Mutating a helical minibinder against a DUF465 protein

The site on the DUF465 domain-containing protein from an Acidimicrobiia bacterium poses a problem of mixed chemistry. Its helices present leucines close to glutamates and arginines, so a partner must cover hydrocarbon while accommodating charges that are costly to take out of water. The partner here is a helical minibinder of 88 residues. Every structure and binding outcome below is computed, and none is measured.

Target sequence: MGRREQQLLAINDRLAGISEDERLLAEELSFHRSLADDAARDAAVYDDPIERENAAMTAGDVRRAERRLGKLADKRQKLETKRARLLEKLV

Starting binder: MTAGKRATLNAMISAVEKALALVEKNAKKMDPDIVKSLKERLESVRGQTKELKKSKEPIAVVEKKEAAILIDLLATIAELKEELAKIS

Co-folded model of the target and the binder:
Amino acid sequence: MGRREQQLLAINDRLAGISEDERLLAEELSFHRSLADDAARDAAVYDDPIERENAAMTAGDVRRAERRLGKLADKRQKLETKRARLLEKLV
Amino acid sequence: MTAGKRATLNAMISAVEKALALVEKNAKKMDPDIVKSLKERLESVRGQTKELKKSKEPIAVVEKKEAAILIDLLATIAELKEELAKIS
């Protein structure tokens, strides 16, 4: 098994890890979105500084989770591009 | 299906086509039984890869099948390279 073939197999292992991380983060994001939706409704209904702070905090959690998911998507794309380029050189 | 996965599957098909061309180019110098075996394996990889390109299965299932097909492709190409080394 040559070096290029070893790199391709290593990329497959890394992509499997990214897929698991994406699955877990998607669950986290769904939870954060649910909390943020509830907080936004409460802030709209109740004119209360505590409800506005909660809405801001939970919206922040959504943005942070979305950013993390975007970073995973970027990492996946780079690995998939590298895999395709290695495959073009395989023969 | 993502653009990256499509690019990978296209690259796998391209690798198969190049490998088949290489087998055909050198077939006269190679054991006929090995030529037949390599062609059958490459054609099987090509067929599975094309079916995977049009699959509607969940991403996790597609990724498992993609990895299995890639292992078969790499093993087949390794054997081809070994045979080509014998005739060089």

Each trial mutates the running best, and its mutations carry forward only if the prediction improves.

Trial 1 makes L70M/I77V in binder helix 3, where L70 grazes target L8, N12 and L87, and I77 rests on target L90 and V91. Predicted affinity rises, and the pair is kept. M70 packs against target R83 and L87, while V77 retains the isoleucine's partners. Flexible methionine may fit more closely, though neither mutation is tested alone.

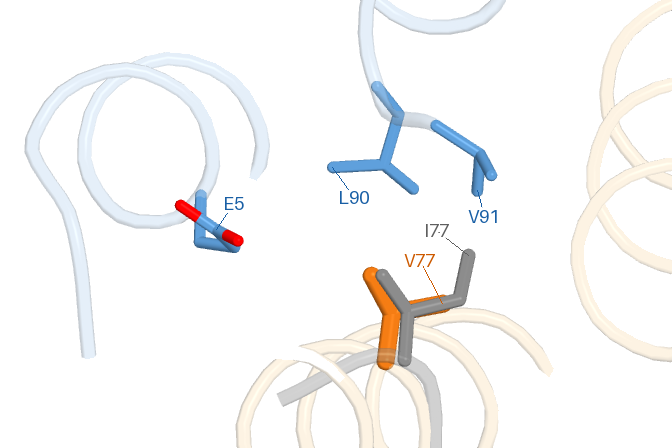
I77V beside target E5, L90 and V91, with the old side chain gray, the new one orange and target residues blue. These views use one predicted model apiece and draw its polar contacts as dashes; some don't hold up in repeat predictions, and the text doesn't count them.

In trial 2, M70Y/L74Y replaces that methionine and a leucine lying against target E5, L8, L9 and L90. The modelled interaction gets much weaker. Y70 contacts target L8 and L87, and Y74 keeps only target E5, now with a hydrogen bond. The rings are probably too bulky to preserve the packing among the leucines.

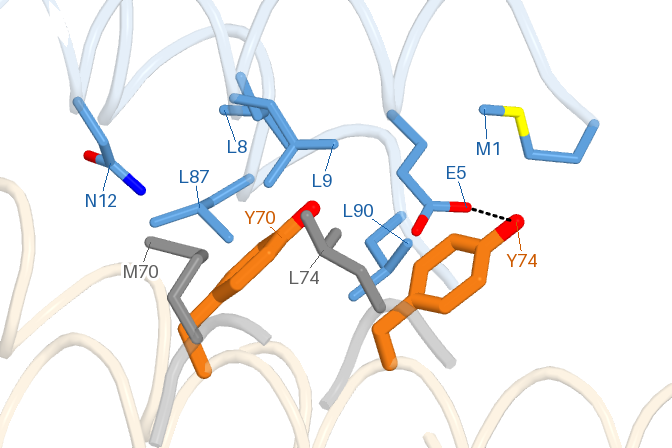
M70Y/L74Y among target E5, L8, L9, N12, L87 and L90.

Trial 3, A15F, enlarges a helix 1 alanine that brushes target L87, L90 and V91. The calculation strongly disfavors it. F15 reaches target L90 and V91, but binder L73 and L74 lose target L90, and binder K18 loses its hydrogen bond to the target E88 backbone. The ring seems to displace its neighbors.

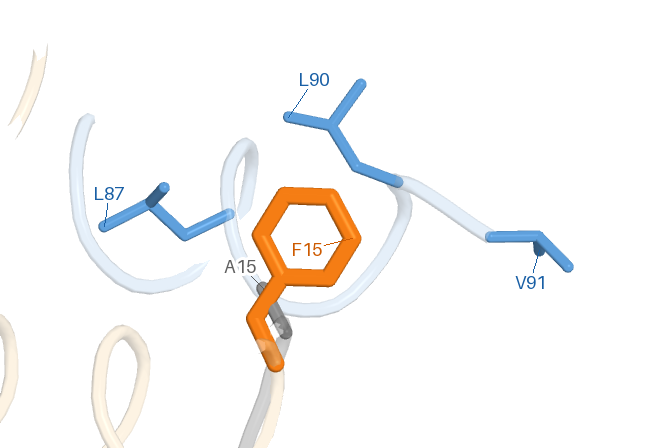
A15F with target L87, L90 and V91.

Trial 4 tests I71V, at a helix 3 position in faint contact with target L9. Predicted affinity is essentially unchanged, so I71 stays. Valine makes the same marginal contact, suggesting that the missing carbon does little.

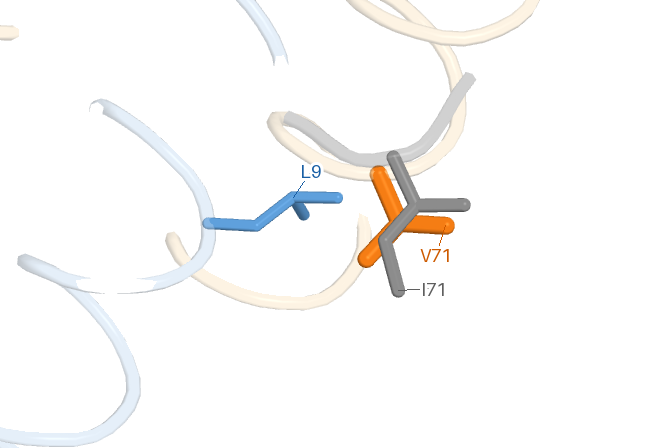
I71V beside target L9.

Trial 5 makes K5Q/L74M. In binder helix 1, K5 forms a salt bridge with target E80 but lies near the positive target R76; L74 covers target E5, L8, L9 and L90. The variant is predicted to bind better and becomes the running best. M74 keeps the leucine's partners, Q5 only skims target E80, and binder T2 gains a hydrogen bond to that glutamate. Reduced repulsion or more adaptable packing could explain the gain, which comes despite binder K81 losing its salt bridge to target E5.

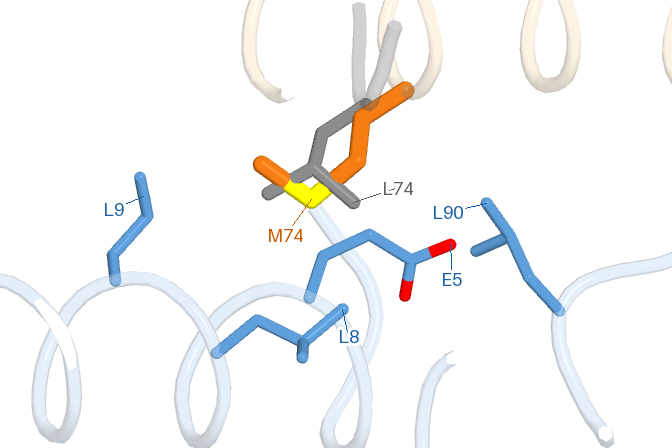
L74M with target E5, L8, L9 and L90.

Trial 6, M74E, puts a charge on the side chain facing target E5, L8, L9 and L90. Predicted affinity falls. E74 retains only target L8, probably because a carboxylate is poorly solvated among leucines and repelled by target E5.

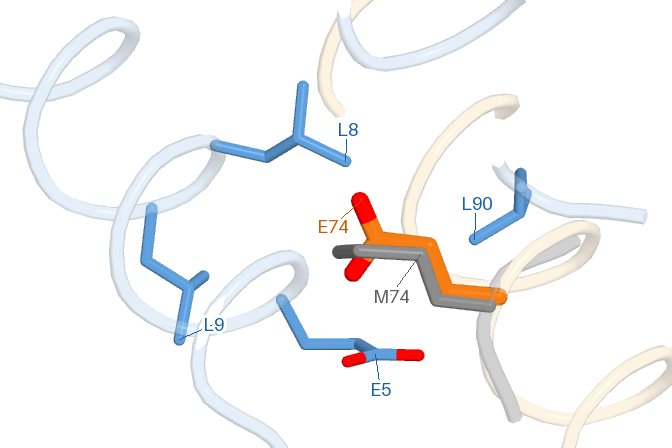
M74E with target E5, L8, L9 and L90.

Trial 7 makes T8I/E63F. T8, in binder helix 1, hydrogen-bonds to target R83 and packs against it and L87. E63, in helix 3, touches target L15, hydrogen-bonds to S19 and pairs with R76. This variant is far inferior by the score. I8 keeps the packing and F63 lies on target L15 and A16, but the polar bonds of both positions vanish. Added hydrocarbon apparently cannot replace them.

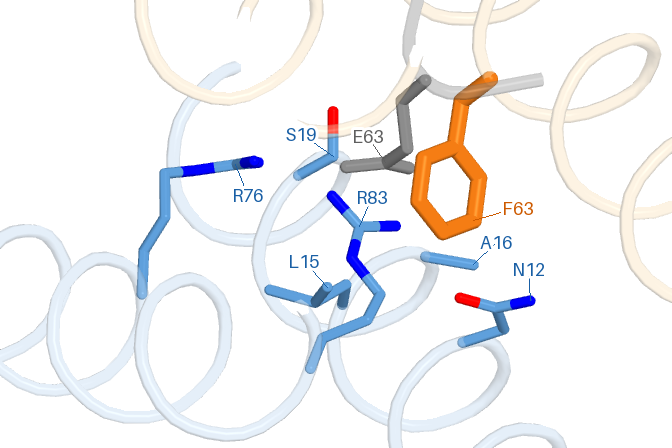
E63F near target L15, A16, S19, R76 and R83.

Trial 8, A11V/M70F, alters a helix 1 alanine on target L87 and the methionine now spanning target L8, R83 and L87. The modelled interaction weakens. V11 adds target E88, but F70 gives up target R83, and binder T8, A67 and M74 each lose packing. Either bulkier residue may hold the helices apart.

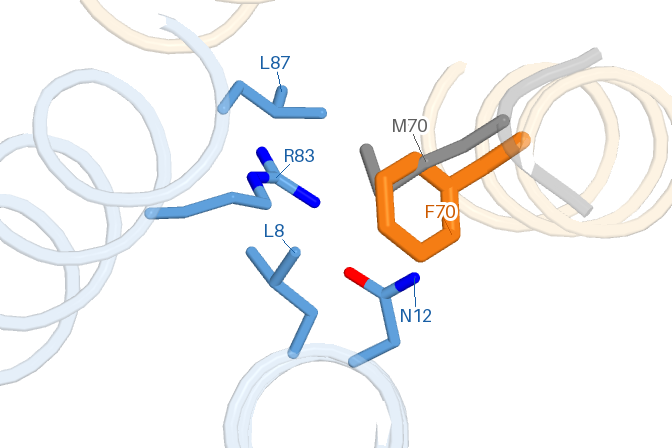
M70F with target L8, N12, R83 and L87.

In trial 9, A7T/T8L changes a helix 1 alanine at the edge of target A84 and the threonine bonded to target R83. The result is predicted to bind worse. T7 remains peripheral, while L8 of the binder packs against target R83 and L87 without a hydrogen bond, a plausible source of the loss.

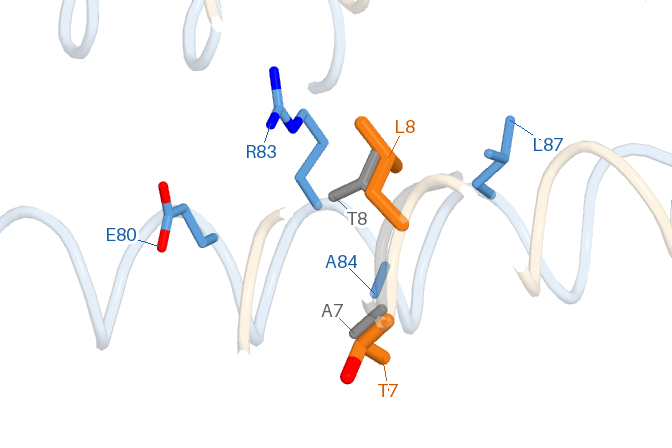
A7T/T8L with target E80, R83, A84 and L87.

Trial 10 makes T8I alone, replacing the hydroxyl that engages target R83. Predicted affinity falls. Although I8 contacts target R83, A84 and L87, the hydrogen bond is gone and binder M70 loses target L87. The small polar side chain thus appears more useful than extra surface. The larger decline in trial 7 suggests that E63F does additional harm.

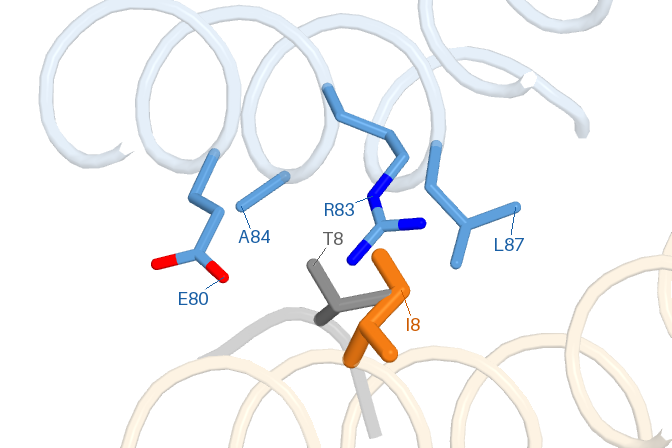
T8I with target E80, R83, A84 and L87.

Trial 11 makes L22I/L73V, where helix 1 residue L22 just reaches target V91 and helix 3 residue L73 rests on target L90. The calculation shows no clear preference, and both leucines stay. I22 remains marginal and V73 draws back from target L90, so this edge seems to tolerate small aliphatic changes.

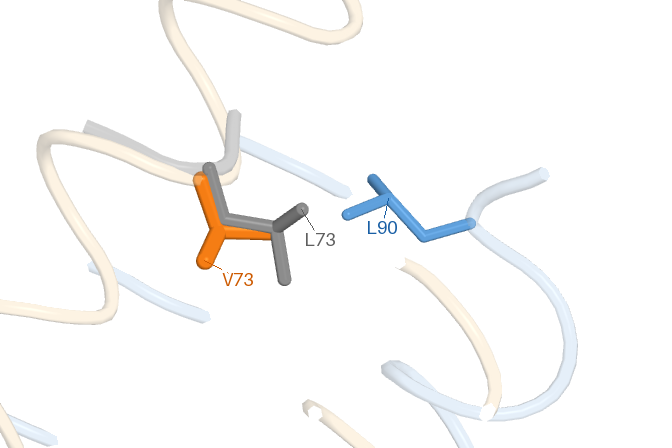
L73V beside target L90.

Trial 12, S44G/V62I, changes residues in binder helices 2 and 3 that have no persistent target contact. Predicted affinity holds about level, and neither is adopted. The new residues also miss the target, which probably accounts for the tie.

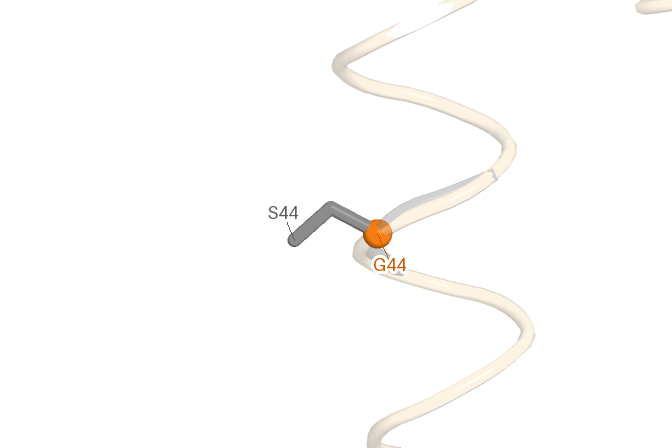
S44G, with no target residue near enough to draw.

Trial 13 makes T8Q/V77Y, replacing the threonine on target R83 and L87 and the valine on target L90 and V91. The variant is predicted to bind far worse. No reliable arrangement of the complex emerges, so contacts cannot explain the loss or assign it to either mutation.

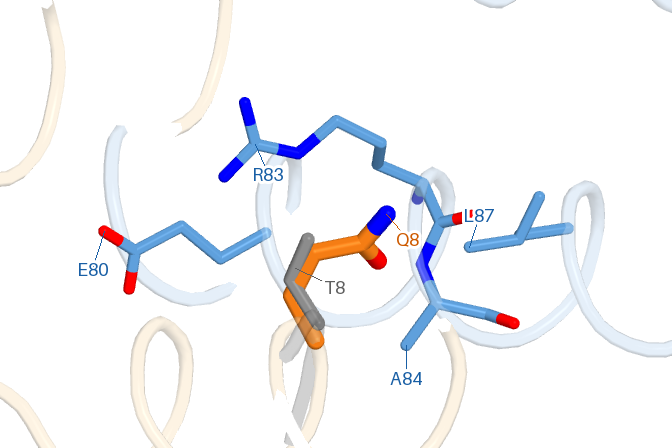
T8Q with target E80, R83, A84 and L87.

Trial 14, E66I, removes a helix 3 glutamate that forms a salt bridge with target R83. The modelled interaction gets stronger, and I66 joins the running best. Isoleucine hardly meets that arginine, but binder E63 takes over the salt bridge, leaving target S19 and approaching the like-charged target E80. Binder M70 also gains target N12. The benefit may therefore come indirectly, through rearranged neighbors.

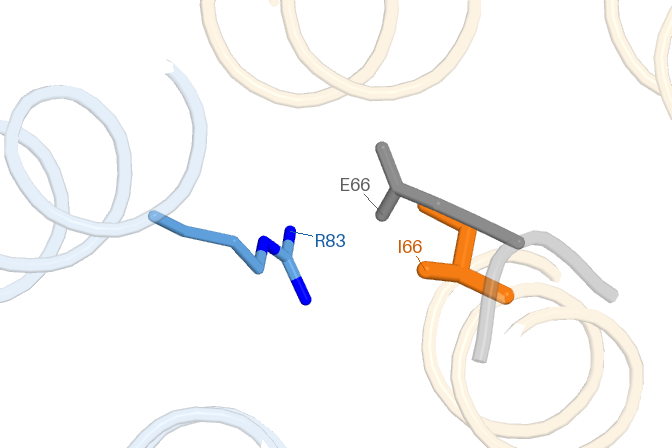
E66I beside target R83.

Trial 15 makes A60Y/E63A in helix 3, where A60 skims target S19 and E63 now engages target L15 and R83. The calculation disfavors the pair. Y60 lies against target S19 and R23, while A63 only brushes S19. The new ring contacts apparently fail to repay the lost salt bridge and packing.

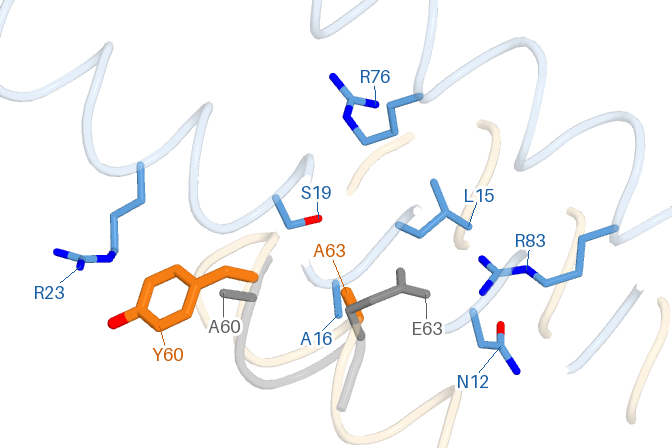
A60Y/E63A near target L15, S19, R23 and R83.

In trial 16, E63R/M74H reverses the charge paired with target R83 and replaces the methionine on target E5, L8, L9 and L90. Predicted affinity drops. R63 lies along target L15, A16 and S19 with no salt bridge, and the more polar H74 loses target L9 and L90. Either loss could be responsible.

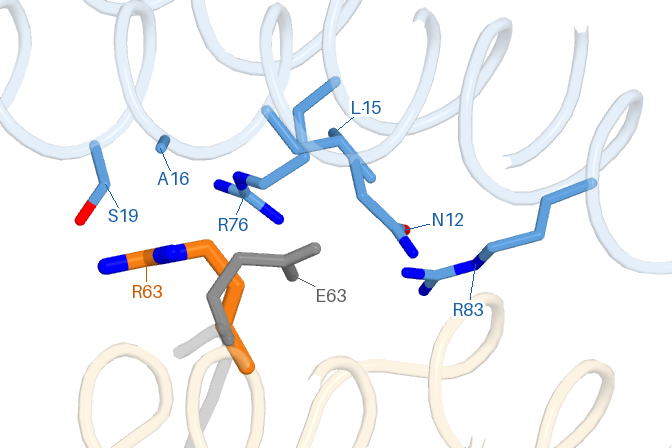
E63R near target L15, A16, S19, R76 and R83.

Trial 17, A19F/E63Y, places rings at a helix 1 alanine touching target V91 and at the glutamate engaging target L15 and R83. The variant is greatly inferior by the score. Its placement on the target is too uncertain to reveal a cause.

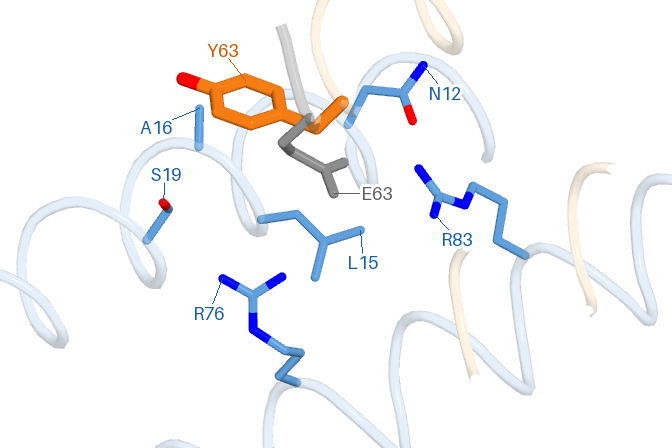
E63Y near target L15, A16, S19, R76 and R83.

The best design overall carries K5Q/E66I/L70M/L74M/I77V and is predicted to bind far better than the start.

Final binder: MTAGQRATLNAMISAVEKALALVEKNAKKMDPDIVKSLKERLESVRGQTKELKKSKEPIAVVEKKIAAIMIDLMATVAELKEELAKIS

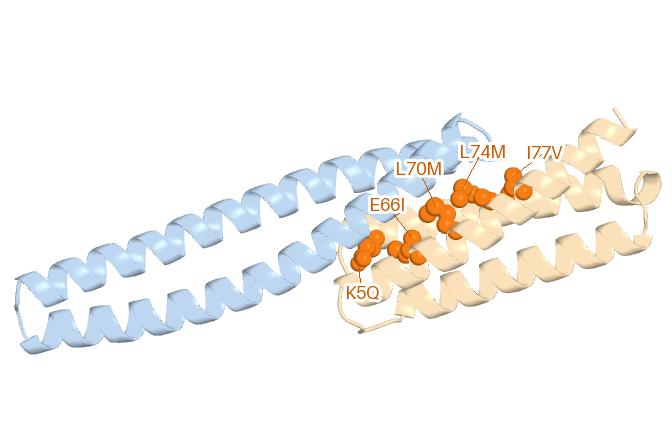
The whole final complex, with the target pale blue, the binder pale orange and side chains that differ from the start as orange spheres.

The predictions favor flexible nonpolar side chains at the center of this interface: binder M70 across target L8, N12, R83 and L87, and binder M74 against target E5, L8, L9 and L90. Around them, binder A11 and M12 cover target L87, while binder A19, L73 and V77 cover the patch formed by target L90 and V91. At target R83, the favored partners are a hydrogen-bonding threonine at binder position 8 and a glutamate at 63, with uncharged isoleucine at 66. Binder T2 adds a hydrogen bond to target E80, and binder K18 and K81 bond to the target backbone.

The clearest things to avoid are a large ring at binder position 15, a negative charge at 74 and a purely nonpolar replacement at 8, each disfavored in a single mutation. Variants with aromatic residues at 19, 70, 74 or 77, or without the glutamate at 63, are also predicted to bind worse, although that evidence comes from paired mutations.